# Substitutions in an antibody Fv against human NOM1

The target was human nucleolar MIF4G domain-containing protein 1 (NOM1), or a portion of it. The modelled site was a mostly helical surface with adjoining loops, mixing hydrophobic and charged side chains.

Target sequence: KKHVKGLLNRLSEPNMASISGQLEELYMAHSRKDMNDTLTSALMGACVTASAMPSRLMMEHVLLVSILHHTVGIEVGAHFLEAVVRKFDAIYKYGSEGKECDNLFTVIAHLYNFHVVQSLLIFDILKKLIGTFTEKDIELILLMLKNVGFSLRKDDALSLKELITEAQTKASGAGSEFQDQTRIRFMLETMLALKNND

Starting Fv: VH: QVQLVQSGAEVKKPGSSVKVSCKASGGGFDSYAMHWVRQAPGQGLEWIGWIIPIFDFANYNQKFKGRATITADKSTSTAYMELSSLRSEDTAVYYCARDHLVSGSPFDYWGQGTLVTVSS VL: QIQLTQSPSSLSASVGDRVTITCSASSSVHYMYWYQQKPGKAPKAWIYKASSLESGVPSRFSGSGSGTDYTLTISSLQPEDFATYYCQQYVRYPLTFGGGTKVEIK

Here is the predicted structure of the unmutated complex.
Amino acid sequence: KKHVKGLLNRLSEPNMASISGQLEELYMAHSRKDMNDTLTSALMGACVTASAMPSRLMMEHVLLVSILHHTVGIEVGAHFLEAVVRKFDAIYKYGSEGKECDNLFTVIAHLYNFHVVQSLLIFDILKKLIGTFTEKDIELILLMLKNVGFSLRKDDALSLKELITEAQTKASGAGSEFQDQTRIRFMLETMLALKNND
Amino acid sequence: QVQLVQSGAEVKKPGSSVKVSCKASGGGFDSYAMHWVRQAPGQGLEWIGWIIPIFDFANYNQKFKGRATITADKSTSTAYMELSSLRSEDTAVYYCARDHLVSGSPFDYWGQGTLVTVSS
Amino acid sequence: QIQLTQSPSSLSASVGDRVTITCSASSSVHYMYWYQQKPGKAPKAWIYKASSLESGVPSRFSGSGSGTDYTLTISSLQPEDFATYYCQQYVRYPLTFGGGTKVEIK
């Protein structure tokens, strides 16, 4: 446990191969369950903080998950995703004063960009947020599109177009009820830029 | 280790409903999806729909929308698929299958199947 | 919906033969997934992400392809490879399977 945290504290792009290799050796020496529990706990502690995590640092942690997911086994990615989703649901439902929700959502975005999760899940999450359409949901939609919008278009331009249509319809029906229309407009502008193959 | 155990075979009359259960073991039920797939005798595989319990999200093949209802009981780690207004064409083996939502194999574990026979 | 057309629908081949099964999608998919099903059994995940073999799958199996056209190949057919093989897409609702290819040993 302490060794795993030490490796993660030193993690950077230049030493990624060395750190992942040492973690692979630990997976060979210990039970898969113990290693998955230990690694996931350490990663959650590093990535899920009240403050905004630097984008590059978060990406490096998620890239490590992607490497181990592909070299050790898919249970690495599955165990991590489960923890992220459970924590996200708890924080989204009950609120948080800090950036934990945004950090967790950004982790999900990086899991997609690094090929651990697929576009179908991302679209389902976005569709749910569009359906509930609160101010927090709009911010989460923007955060996701900032991180994965071009990848989503590349992977499934038709589903992205359908998502945009759904958001436009929802915004039309909710416009007069919202106190701040600026974020809704920015969301729609961001979506249109993605649709227009820029 | 994941196991999916389904309820037993059923014989139903046209116009009735059937509810097939799928009990999961091995943890994580809330966070992965459960699919339902059927296979008529001598035929291929047909996706009915899925549910992701933690998001309370279900999606259906439009062919079955209005007749199929997929639900989950988190406390018992059990997913359900109910199909109403049964016809003889609904005679099939109904499978549940797990999806861990990561890029390995979707449908990585399957239940043993539940034969539903619709005859008068 | 994305239609997956498998070809052939069935084949007979001798032990040792090279067998190729194709799956053609009506629109581009990212990866193809393949399942093996033996009579009376649930399908088993066999090939994921177009070309990666599941644990326990013999190396005589391979997958390839991109976009709309994918293949599953058995380099030297063995008696235990008697089964029906299904392709599957995971891009767009409804999730769809190919019609299946039944492989019989002569």

All structures and binding outcomes here were computed, not measured in an experiment. Numbering is sequential along each chain, and antibody residues are marked VH or VL. Each mutant was made from and compared with the current lead, initially the starting Fv.

In the starting model, CDR-H3 placed VH V102 against target H69, A78, L81 and V116, while VH I54 and F55 in CDR-H2 covered target V85. Salt bridges joined VH D30 to target R86 and VL R92 to target D156.

## VH G28R

VH G28R, in CDR-H1, left predicted binding essentially unchanged. Glycine had only grazed target E82 and R86. Arginine formed a salt bridge with E82 but also approached the positive R86, so attraction and repulsion may have cancelled. Glycine stayed.

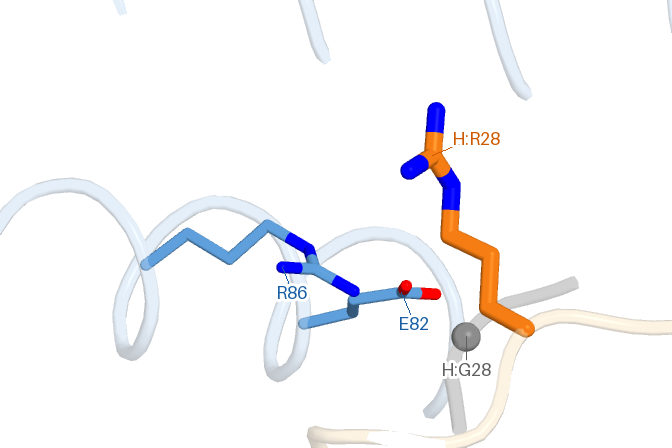
VH G28R near target E82 and R86, with the old side chain gray, the new one orange and target residues blue. Here and below, any dashes link polar atoms that lie close in one sampled model; only those that persist from model to model count as bonds in the text.

## VH H100W

With VH H100W, in CDR-H3, the mutant ranked far worse. Histidine had rested against target I74, whereas the tryptophan mutant could not be placed reliably. The larger, rigid ring may not have fitted.

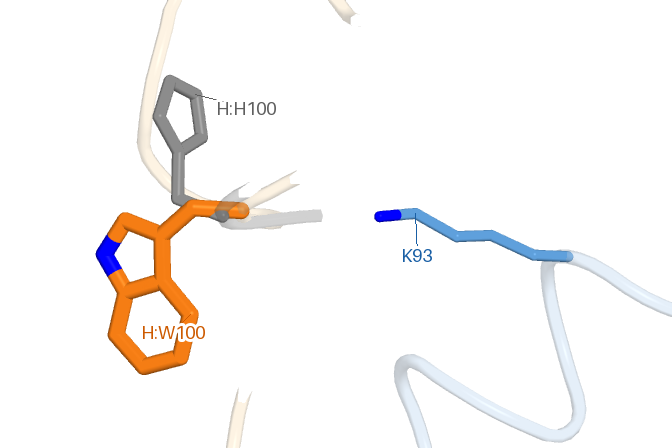
VH H100W with target K93, the old binder overlaid on the new pose.

## VH H100K

The VH H100K mutant ranked about level with the current lead and was not kept. Lysine gave up target I74 to lie against target A78 and form a salt bridge with target E75. This apparently amounted to an even trade.

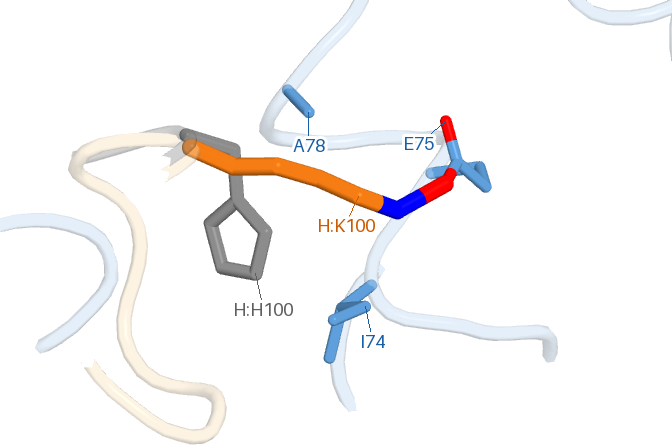
VH H100K with target I74, E75 and A78.

## VH H100R

VH H100R improved predicted binding, and this mutant became the current lead. Arginine retained histidine's contact with target I74 while adding target A78 and a salt bridge to E75. Its long chain and broad, charged tip probably combined what histidine and lysine had offered separately.

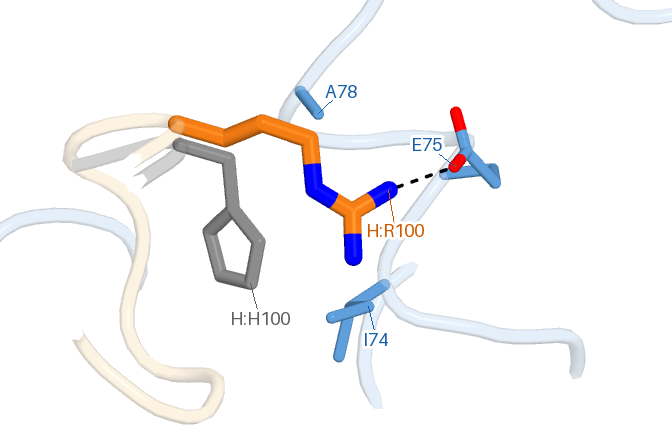
VH H100R with target I74, E75 and A78.

## VH I54N and VH S103D

Together, VH I54N and S103D had a strongly negative predicted effect, leaving no dependable pose. The isoleucine had covered target V85, R86 and D89, and the CDR-H3 serine had hydrogen-bonded to target H69 and the backbone of H115 and V116. Lost hydrophobic packing or a negative charge near backbone carbonyls could have been responsible, but neither substitution was tested alone.

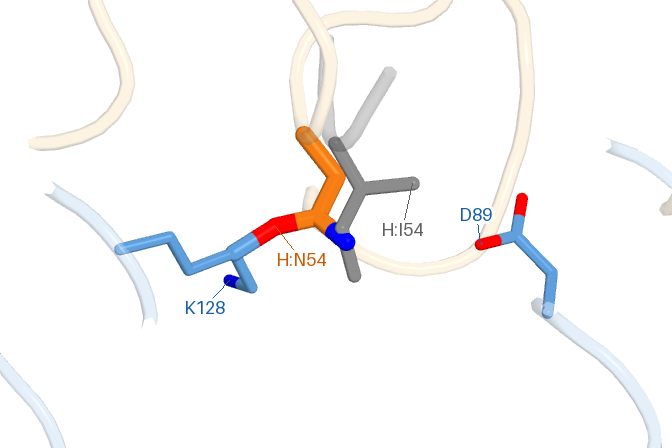
VH I54N with target D89 and K128, the old binder overlaid on the new pose.

## VH F57M and VH L101S

Combining VH F57M in CDR-H2 with VH L101S in CDR-H3 made the Fv much less likely to bind, by the model. Phenylalanine had lain against target D124 and K128, and leucine against target L121. Shedding nonpolar surface may have mattered, although the uncertain new structure could not show which change was responsible.

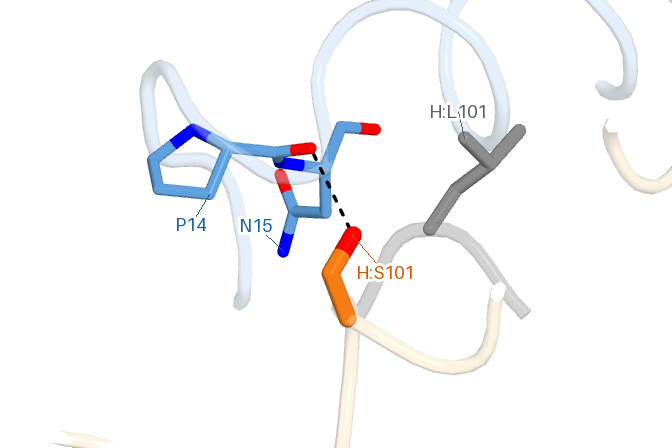
VH L101S with target P14 and N15, the old binder overlaid on the new pose.

## VH F57I and VL K49Y

The mutant carrying VH F57I and VL K49Y ranked better and became the current lead, retaining VH R100. Isoleucine preserved the contacts with target D124 and K128. In CDR-L2, lysine had scarcely reached target H70 and H115, whereas tyrosine lay against H70 and hydrogen-bonded to it and to target H69.

Elsewhere, VH D56 gained a salt bridge to target K128, while VH W50 lost touch with target L120. An aromatic ring bearing a hydroxyl plausibly suited the histidines, but the credit belonged to the pair of substitutions.

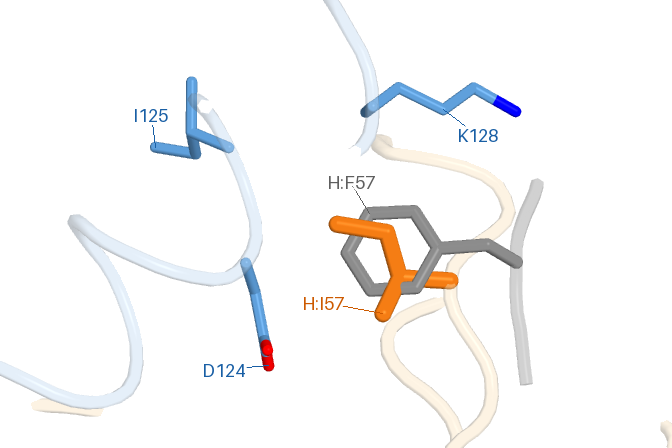
VH F57I with target D124, I125 and K128.

## VH S105D

Predicted binding was sharply reduced by VH S105D, in CDR-H3. Serine had only brushed target I74, and the mutant had no reliable pose, so contacts did not explain the loss. The added charge may have been unwelcome there or disturbed the loop.

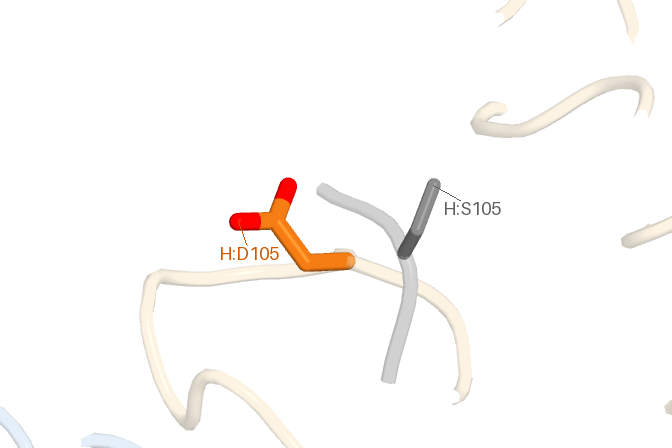
VH S105D, the old binder overlaid on the new pose, with no target residue near enough to draw.

## VH R100G

VH R100G ranked far below the current lead. Arginine had paired with target E75 and touched target A78, and without it the model found no convincing arrangement. Glycine removed that side chain and may also have loosened CDR-H3.

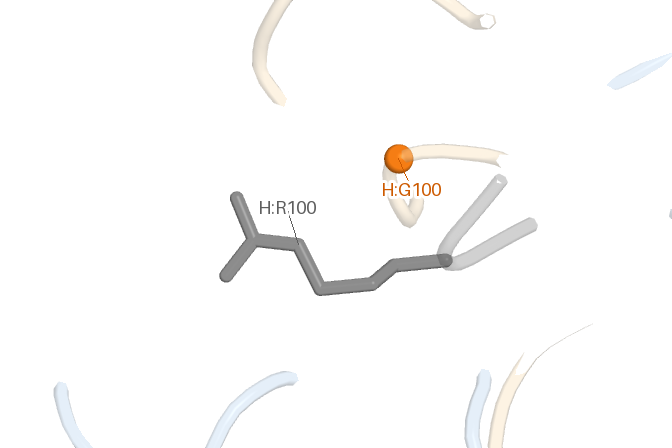
VH R100G, the old binder overlaid on the new pose, with no target residue near enough to draw.

## VH D56K and VL Y49K

Pairing VH D56K, in CDR-H2, with the reversion VL Y49K greatly reduced predicted binding. The first reversed a charge that had paired with target K128, and the second removed the tyrosine bonded to target H69 and H70. Either could have contributed, and the resulting pose was too uncertain to interpret.

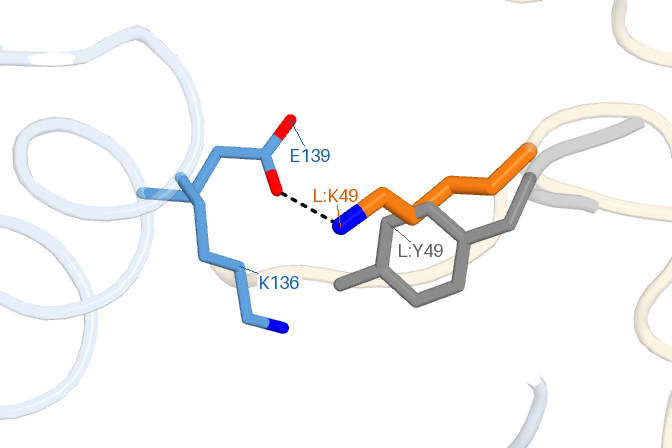
VL Y49K with target K136 and E139, the old binder overlaid on the new pose.

## VH G28V

The predicted effect of VH G28V was positive, and it joined the current lead. Valine packed against target E82, which glycine had hardly reached. Unlike arginine, it brought no positive charge toward target R86, which may explain the difference.

Contacts also shifted elsewhere. VH I57 reached target I125 and VL Y48 reached target I74, while the salt bridges from VH D56 and R100 disappeared.

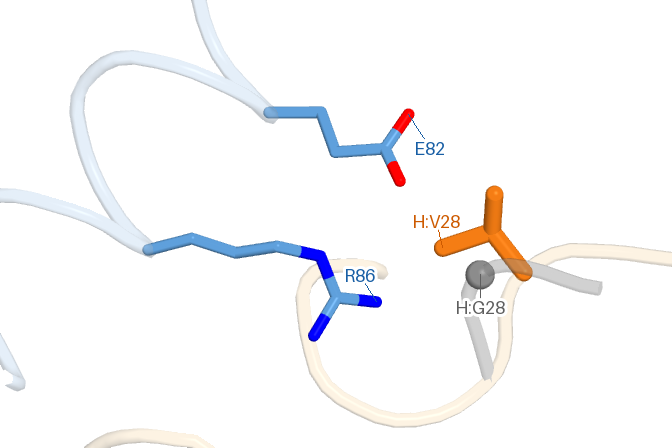
VH G28V with target E82 and R86.

## VH I57R

By the model, VH I57R made the Fv less likely to bind. Isoleucine had touched target D124, I125 and K128. Arginine formed a salt bridge with D124 but lost I125 and approached the positive target K127. Repulsion and lost hydrophobic contact probably outweighed the new charge pair.

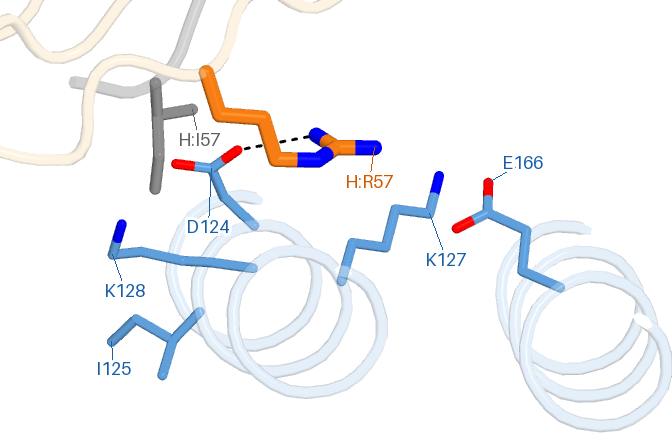
VH I57R with target D124, I125, K127, K128 and E166.

## VH S103I

With VH S103I, predicted binding was about the same, and the current lead kept serine. Isoleucine lost the hydroxyl's hydrogen bonds to the backbone of target H115 and V116, but packed along the target loop from H115 to Q118. Its own backbone still bonded to target H69 and V116, so packing apparently compensated for the missing hydroxyl.

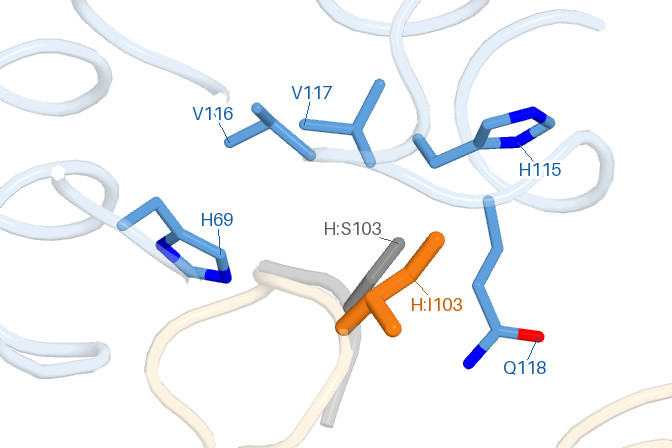
VH S103I with target H69, H115, V116, V117 and Q118.

## VH S31E and VL Y49H

The combination of VH S31E, in CDR-H1, and VL Y49H ranked far worse and gave no trustworthy pose. Serine had sat against target E82, where glutamate could have been repelled. Histidine may have been too short to reproduce tyrosine's bonds to target H69 and H70. The two effects were not separated.

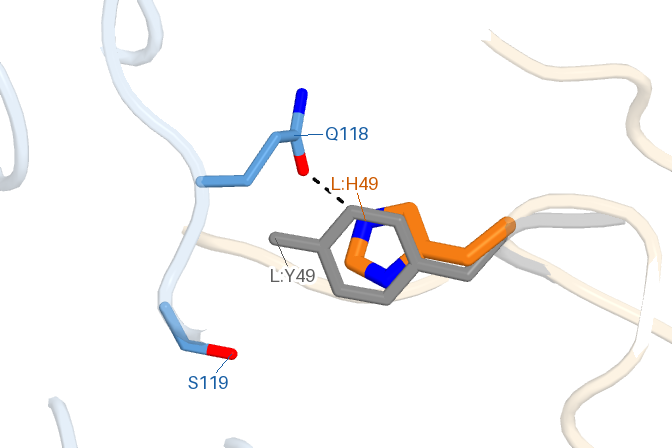
VL Y49H with target Q118 and S119, the old binder overlaid on the new pose.

## The final design and what NOM1 wanted

The best design carried VH G28V, F57I and H100R with VL K49Y. It ranked far better than the start, and its interface was predicted with confidence.

Final Fv: VH: QVQLVQSGAEVKKPGSSVKVSCKASGGVFDSYAMHWVRQAPGQGLEWIGWIIPIFDIANYNQKFKGRATITADKSTSTAYMELSSLRSEDTAVYYCARDRLVSGSPFDYWGQGTLVTVSS VL: QIQLTQSPSSLSASVGDRVTITCSASSSVHYMYWYQQKPGKAPKAWIYYASSLESGVPSRFSGSGSGTDYTLTISSLQPEDFATYYCQQYVRYPLTFGGGTKVEIK

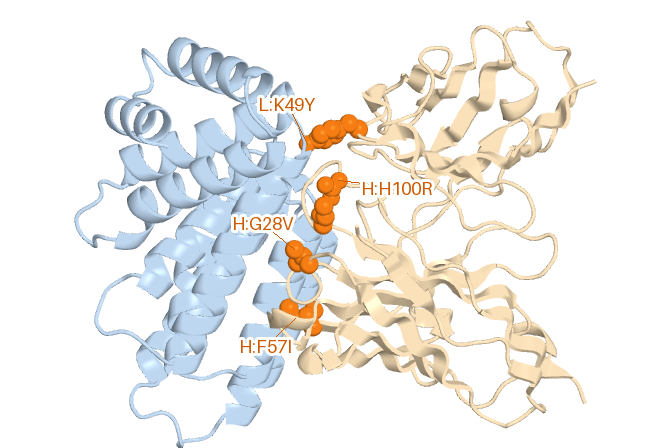
The final complex, with the target pale blue, the binder pale orange and side chains that differ from the start as orange spheres.

The predictions favored a hydrophobic core of contacts: VH V102 against target A78, L81 and V116, VH I54 and F55 over target V85, and VL Y90 and Y93 on target L120. Around it, VH D30 and VL R92 supplied complementary charges.

Among the varied positions, the model preferred arginine at VH 100, beside target I74, E75 and A78, and a small hydrophobic residue at VH 28. Isoleucine at VH 57 and tyrosine at VL 49 were favored as a pair. VH 103 accepted serine or isoleucine, both preserving its backbone hydrogen bonds.

The predictions argued against tryptophan or glycine at VH 100, aspartate at VH 105 and arginine at VH 57. Acidic residues at VH 31 or 103, polar ones at VH 54 or 101, and lysine at VH 56 were also suspect, though seen only in double mutants. A new salt bridge was not enough to improve predicted binding when it displaced existing packing or brought like charges together.